Researcher: How can a nanobody grip a surface where acidic side chains lie beside nonpolar patches? The target is an acyl carrier protein from Micromonosporaceae.

Target sequence: MSQLTIADLAELLRSTTGSGERVTDYGAFAQTEFAELGYDSLALLEAASRLQREHGVTLSDLEISELHTPGELLALVQSRTVGAA

Starting nanobody: QVQLVESGGGSVQAGGSLRLSCAASGQLSSSASFGWFRQAPGKEREGVAALFTKFNIPYYADSVKGRFTVSLDNAKNTVYLQMNSLKPEDTALYYCAALNGAPYDPLAPSSYDYWGQGTQVTVSA

Folding the sequences together gives this model.
Amino acid sequence: MSQLTIADLAELLRSTTGSGERVTDYGAFAQTEFAELGYDSLALLEAASRLQREHGVTLSDLEISELHTPGELLALVQSRTVGAA
Amino acid sequence: QVQLVESGGGSVQAGGSLRLSCAASGQLSSSASFGWFRQAPGKEREGVAALFTKFNIPYYADSVKGRFTVSLDNAKNTVYLQMNSLKPEDTALYYCAALNGAPYDPLAPSSYDYWGQGTQVTVSA
């Protein structure tokens, strides 16, 4: 079980920005745009840095610019941890 | 609203192949996800394969990895499930599902908002 979950991602994002709101509905969280959740591009870049350091997941600047929701980020992260080659 | 219509089901002997189609219409975003699910008599509906279209990321249940392939024809808004090396245990009613966005669990039925009516696949020994 090395695959990151939506809950792991929610905690990573929350701890990276210092935003204190707990996620109560992961389905809604996954579908809500980062901007509406209060996460800006700097927050996403810091989260990407943590993913690289802590989980070995590398996201390009182009990929980060195309991400709009936590669900999309989770999909990329999971494809790189399960299918890493 | 999104409508999904499955086709391509049928009867085949073990070792055979079938390709299921799921024609999608309505308001699907360019970031939509599709899932293929199946339900055999007396069993719970289970995820088989899924595709997050934005990054072309496929997912497969362990039981079908290497045998099934999910794909998308963007021009036709149609998702396919190519099923090779079919086994009797693949016998089930197969459903197409969709979500506008990326699901939190791509193989969980609860992640998807829209569902087709299903197409029967029967694999005889």
């Amino acid at each position: 079980m090395s695959q990151l979950t939506i809950a792991d991602l929610a905690e990573l994002l929350r701890s990276t920005t210092g935003s204190g709101e707990r996620v109560t509905d992961y389905g809604a969280f996954a579908q809500t745009e980062f901007a509406e959740l209060g996460y800006d591009s700097l927050a996403l870049l810091e989260a990407a840095s943590r993913l690289q350091r802590e989980h070995g997941v590398t996201l390009s600047d182009l990929e980060i610019s195309e991400l709009h929701t936590p669900g999309e980020l989770l999909a990329l992260v999971q494809s790189r941890t399960v299918g890493a080659a | 609203q999104v409508q999904l219509v499955e086709s391509g089901g049928g009867s085949v002997q073990a070792g055979g192949s079938l390709r299921l189609s799921c024609a999608a219409s309505g308001q699907l975003s360019s970031s939509a996800s599709f899932g293929w699910f199946r339900q055999a008599p007396g069993k719970e509906r289970e995820g088989v394969a899924a595709l997050f279209t934005k990054f072309n990321i496929p997912y497969y249940a362990d039981s079908v990895k290497g045998r099934f392939t999910v794909s998308l024809d963007n021009a036709k808004n149609t998702v396919y499930l190519q099923m090779n090396s079919l086994k009797p245990e693949d016998t089930a009613l197969y459903y197409c599902a969709a979500l506008n966005g990326a699901p939190y669990d791509p193989l969980a039925p609860s992640s998807y908002d829209y569902w087709g009516q299903g197409t029967q696949v029967t694999v005889s020994a």

Modeller: It has to cover the nonpolar surface without leaving buried charges unpartnered. All structures and binding outcomes here are computed predictions, not measurements. Numbering is sequential along each chain, with no antibody scheme, and mutations are always in the binder.

Researcher: In CDR3, A102 rests against target G71 and E72, and its backbone hydrogen-bonds to target Q31. What does A102→Y do?

Modeller: It ranks lower, and no reliable pose emerges. A rigid ring with a polar tip may fit poorly there. Alanine stays.

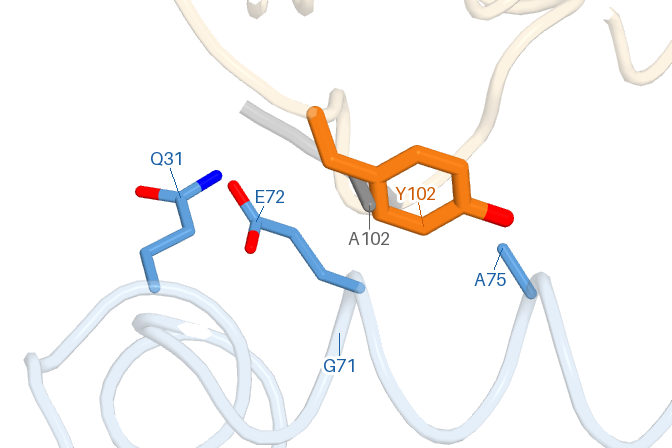
A102→Y near target Q31, G71 and E72, with the old side chain gray, the new one orange and target residues blue. Throughout, dashed lines are the polar contacts of just the one model drawn; the description keeps to bonds found in a majority of the models.

Researcher: And K54→N, in CDR2? The lysine forms a salt bridge with target E72 and a hydrogen bond to the target's E66 backbone.

Modeller: Predicted binding is greatly reduced, and the pose is uncertain. Short, neutral asparagine probably cannot replace a positive charge reaching into this acidic patch.

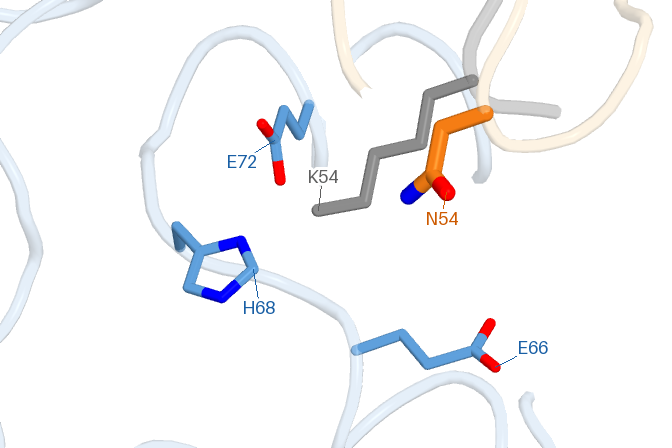
K54→N beside target E66, H68 and E72.

Researcher: What about G101→Y/Y104→N? G101 grazes target Q31, while Y104 lies against target I6 and G27.

Modeller: The pair is far inferior by the score, with no dependable placement. Crowding at 101 or lost packing at 104 could be responsible; this step cannot separate them.

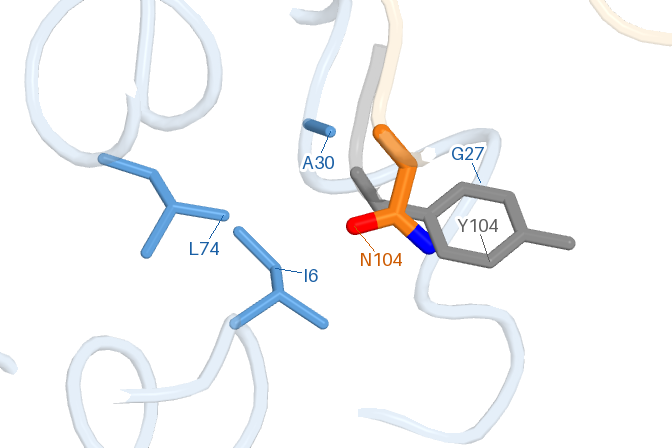
Y104→N near target I6, G27 and A30.

Researcher: K54→D/F55→I changes both the lysine paired with target E72 and the ring covering target L67 and L76. How does it fare?

Modeller: The modelled interaction gets much weaker, and its geometry is unresolved. Aspartate plausibly repels the glutamate, although losing the ring may also matter.

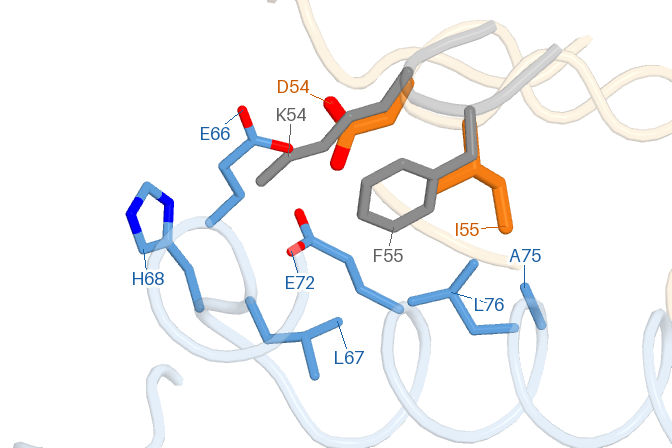
K54→D/F55→I laid onto the earlier design's pose, near target E66, L67, E72 and L76.

Researcher: Back at the alanine against target G71 and E72, what happens with A102→N?

Modeller: It is predicted to bind more weakly, without a trustworthy pose. Its amide may lose contact with water and find no partner in return.

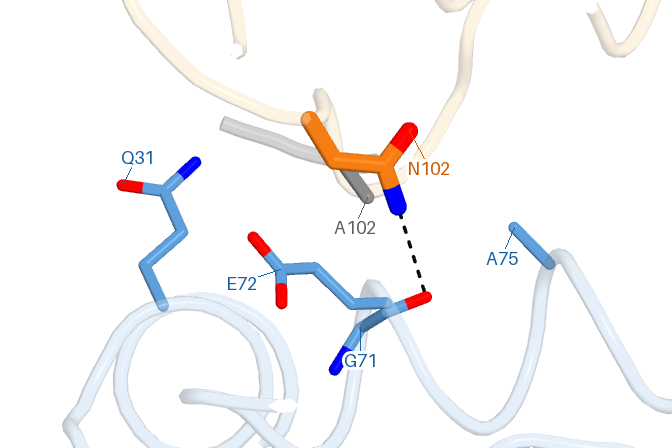
A102→N near target Q31, G71 and E72.

Researcher: And A102→L, at that same contact?

Modeller: Predicted binding is essentially unchanged, so the starting design stays. Leucine keeps target G71 but loses E72 and the Q31 hydrogen bond. Binder F55 gains target E63 and E66, while binder F52 and Y104 lose target A75 and I6, respectively. A flexible nonpolar side chain seems to be accommodated by trading contacts.

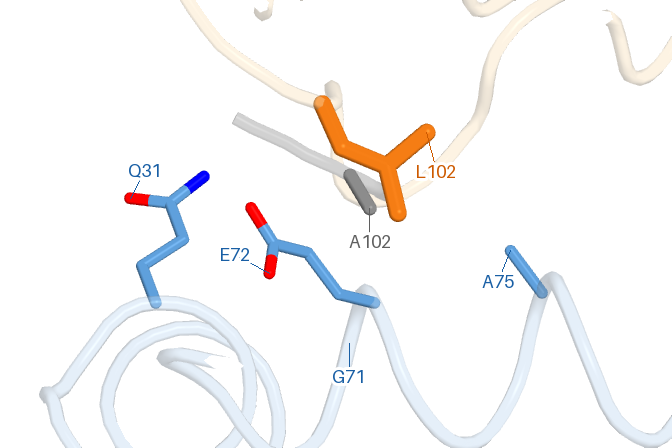
A102→L near target Q31, G71 and E72.

Researcher: F52, in CDR2, sits against target E72 and A75. What comes of F52→W?

Modeller: It ranks far lower and cannot be placed with confidence. The larger ring may overfill the space against this helix.

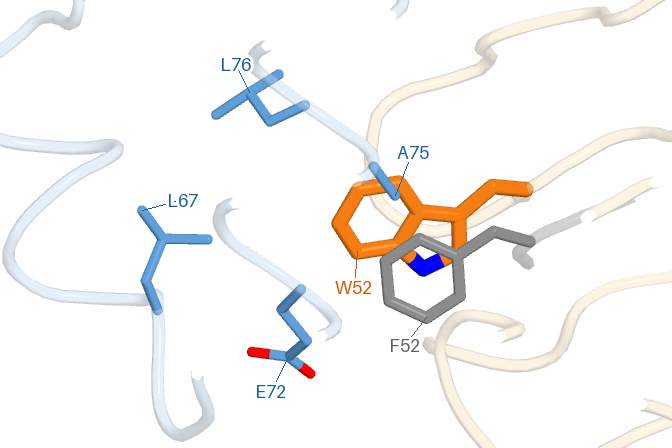
F52→W among target L67, E72, A75 and L76.

Researcher: Take Y59→L/Y104→D. Y59, in CDR2, only brushes target A75 and Q78, and Y104 covers target I6 and G27.

Modeller: Predicted binding is improved, making this the best design so far. L59 meets target Q78 and S79, and D104 fits against target I6, Y26 and G27. Binder F55 gains target E66, while binder I57 loses target S79. The smaller side chains may settle more closely, but neither mutation can take the credit alone.

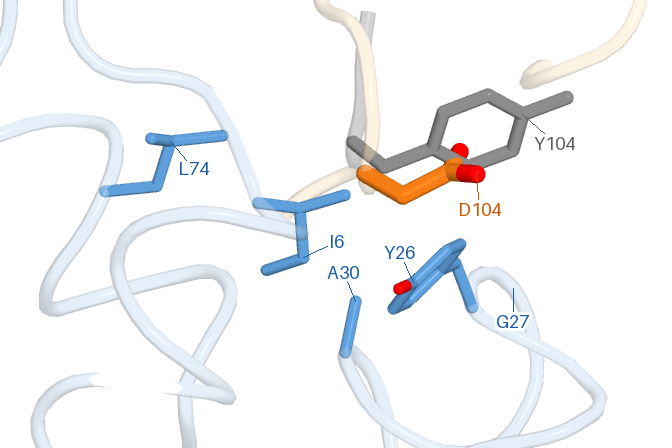
Y104→D near target I6, Y26 and G27.

Researcher: In CDR1, S31 hardly reaches target E72. What does S31→R do?

Modeller: It is superior by the score and is carried forward. Arginine forms a salt bridge with target E72, lies against target H68, and hydrogen-bonds to both H68 and the E66 backbone. Binder K54 gives up its contacts with E66 and E72, so arginine appears to take over its role and engage the patch more fully.

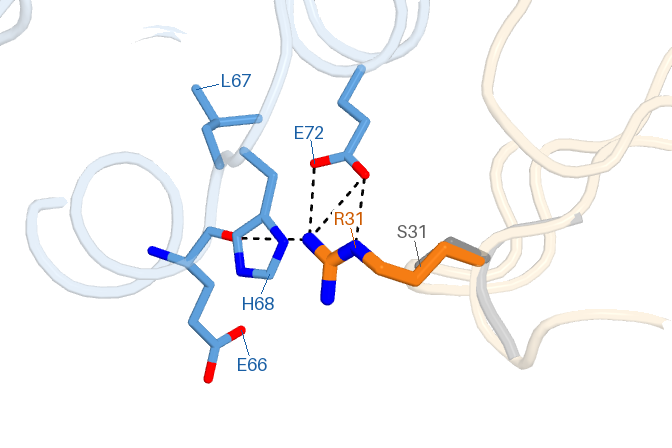
S31→R beside target E66, H68 and E72.

Researcher: P106, in CDR3, makes only glancing contact with target L74 and Q78. How about P106→E?

Modeller: The modelled interaction gets weaker. Glutamate does reach target A75, but placing a charge beside this largely nonpolar stretch probably costs more than the contact returns.

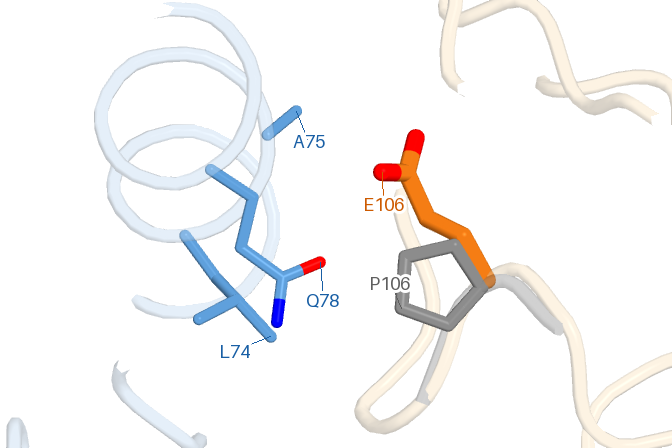
P106→E near target L74, A75 and Q78.

Researcher: What if R31→L replaces the arginine bonded to target E66, H68 and E72?

Modeller: That ranks lower than the best design so far. Leucine scarcely meets E72, and binder K54 returns to E66 and E72, apparently without making up for the lost polar network.

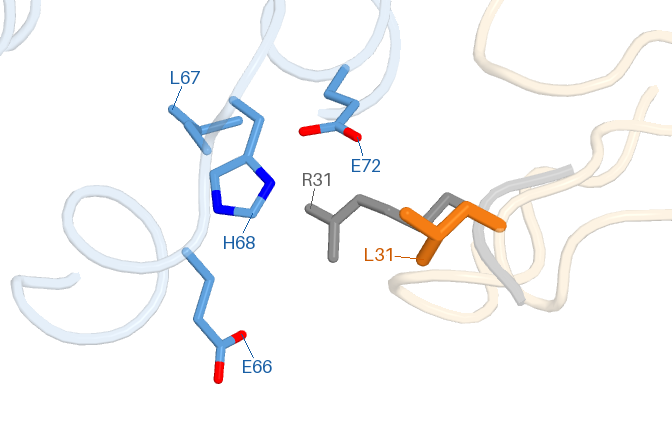
R31→L beside target E66, H68 and E72.

Researcher: And R31→Q, exchanging that same arginine for a neutral polar residue?

Modeller: Predicted binding is reduced, so arginine stays. Glutamine only skims target E72, and binder K54 moves back in again. Polarity alone seems insufficient, which points to arginine's charge and reach.

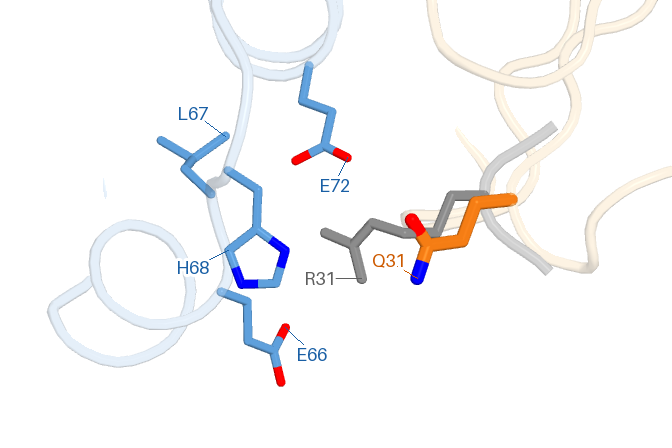
R31→Q beside target E66, H68 and E72.

Researcher: L59 now leans on target Q78. What follows from L59→T?

Modeller: The two rank about level, and leucine is retained. Threonine makes no lasting target contact, suggesting that the packing here contributes little.

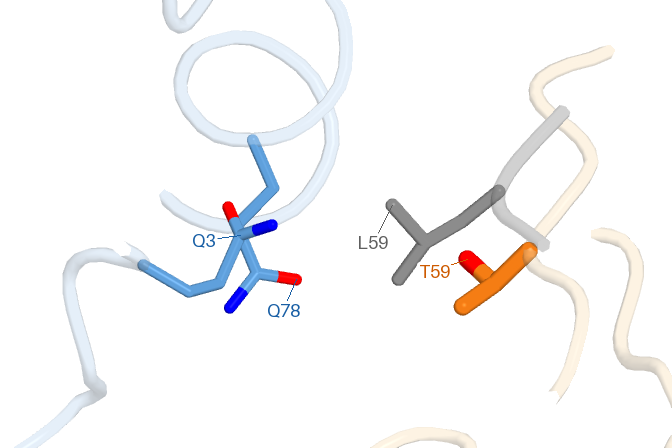
L59→T with target Q3 and Q78.

Researcher: F52→R puts a positive charge where the ring meets target E72 and A75. What is the result?

Modeller: It is predicted to bind far more weakly, with no settled pose. Given the tryptophan result too, this position seems to depend on the size and nonpolar face of phenylalanine, despite the nearby acid.

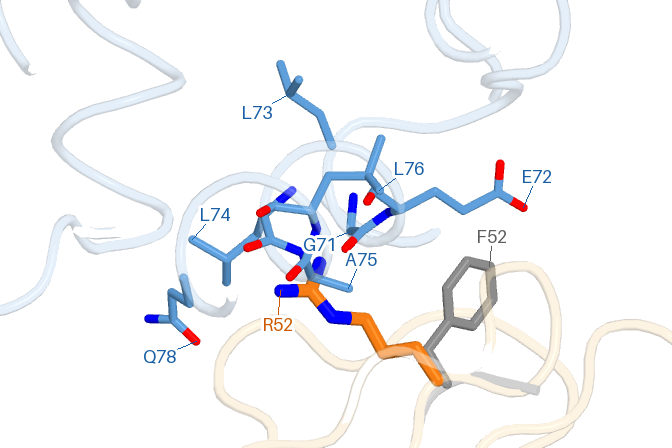
F52→R laid onto the earlier design's pose, near target E72, A75 and L76.

Researcher: What does G101→M do, where glycine just grazes target Q31?

Modeller: It ranks far lower, and its placement is unreliable. The loop may need glycine's backbone freedom or lack room for a side chain. Either could also account for the earlier G101→Y/Y104→N result.

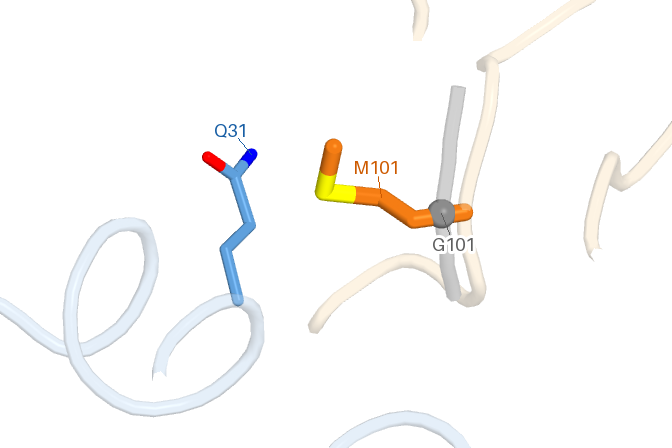
G101→M near target Q31.

Researcher: Consider L59→M/D104→Y. L59 contacts target Q78, and D104 contacts target I6, Y26 and G27.

Modeller: The pair is inferior by the score. Both new residues touch the same partners, so contacts do not explain it. Since position 59 tolerates threonine, the return to tyrosine is the likelier cause, though it is not isolated.

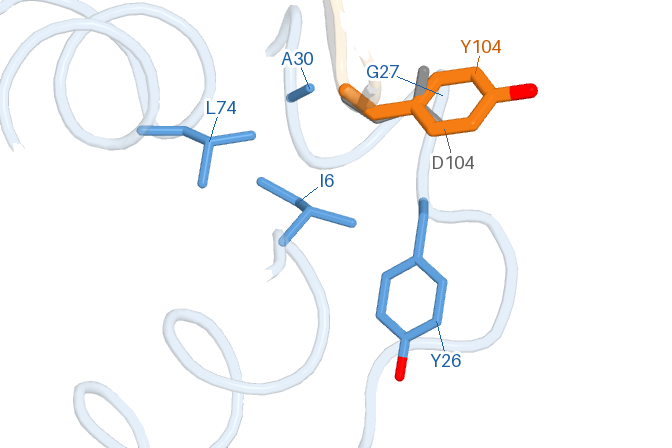
D104→Y near target I6, Y26 and G27.

Researcher: And D104→L alone, against those same three target residues?

Modeller: Predicted binding is sharply reduced, leaving no credible pose, and aspartate stays. Despite the neighbouring target I6, this spot may suit a short charged group that can remain partly in water.

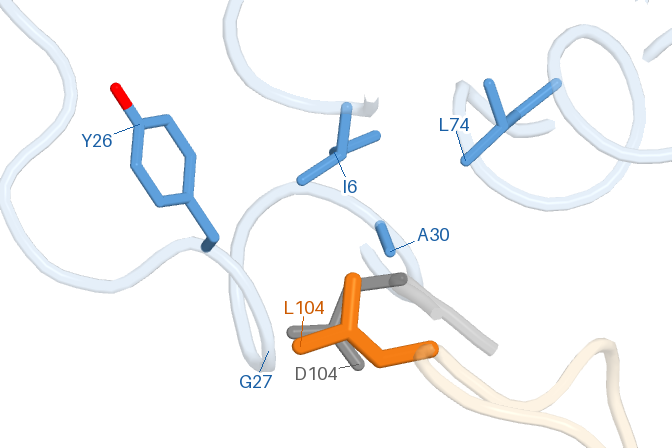
D104→L near target I6, Y26 and G27.

Researcher: What about P106→Y, at the proline lightly touching target L74 and Q78?

Modeller: The modelled interaction gets stronger, and the mutation is kept. Tyrosine covers target L74 and A75 and hydrogen-bonds to the target's G71 backbone, while binder L59 picks up target S79. A ring probably matches this nonpolar surface better than proline or glutamate does.

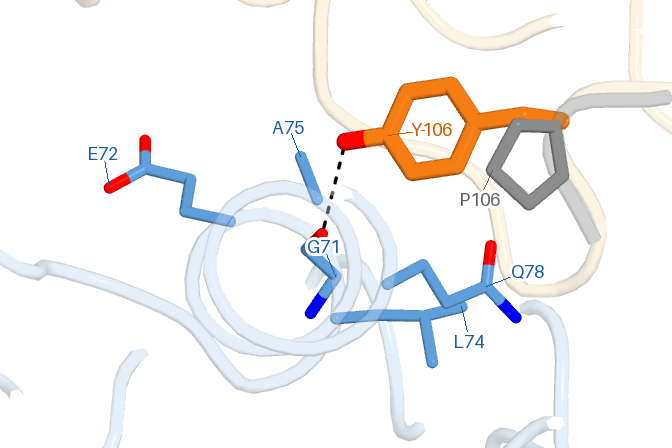
P106→Y near target G71, L74 and A75.

Researcher: How does F55→Y/Y106→F compare? F55 lies against target E66, L67 and L76, and Y106 engages target G71, L74 and A75.

Modeller: Predicted binding is about the same, so neither mutation is adopted. Y55 hydrogen-bonds to E66 and keeps L76 but loses L67. F106 keeps L74 and A75 without the G71 bond. The ring at 106 may matter more than its hydroxyl, or the two mutations may offset each other.

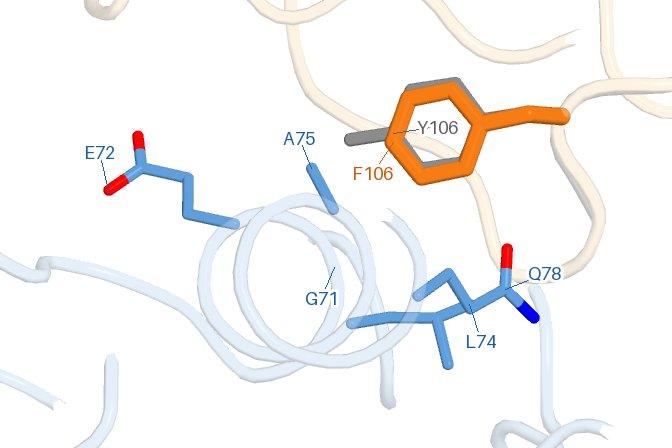
Y106→F near target G71, L74 and A75.

Researcher: Which design is best overall?

Modeller: The one carrying S31→R/Y59→L/Y104→D/P106→Y. It ranks far higher than the start, and its interface is predicted with confidence.

Final sequence: QVQLVESGGGSVQAGGSLRLSCAASGQLSSRASFGWFRQAPGKEREGVAALFTKFNIPLYADSVKGRFTVSLDNAKNTVYLQMNSLKPEDTALYYCAALNGAPDDYLAPSSYDYWGQGTQVTVSA

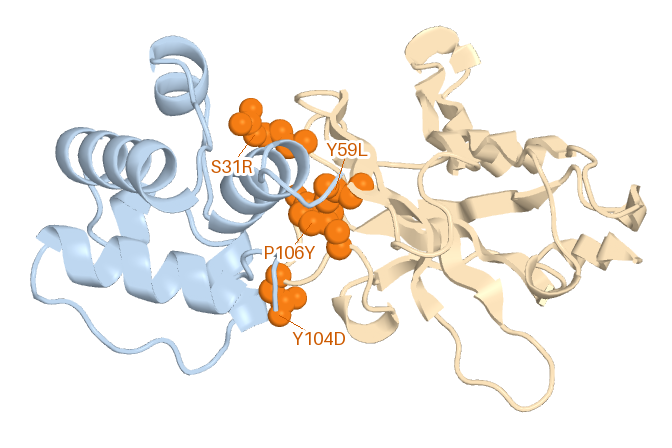
The final complex, with the target pale blue, the binder pale orange and side chains that differ from the start as orange spheres.

Researcher: What does this target want from a binder?

Modeller: The predictions favor a long positive side chain at the target's E66, H68 and E72 patch, best supplied here by binder R31. Beside it, binder F52, F55 and I57 provide nonpolar cover for target L67, A75 and L76. In CDR3, they favor an aromatic ring at 106 over target L74 and A75, aspartate at 104 against target I6, Y26 and G27, glycine at 101, and alanine or leucine at 102. Binder position 59 appears more forgiving.

They argue against exchanging the binder's R31 for leucine or glutamine, enlarging or charging F52, and adding bulk at 101. They also disfavor tyrosine or asparagine at 102, leucine at 104 and glutamate at 106.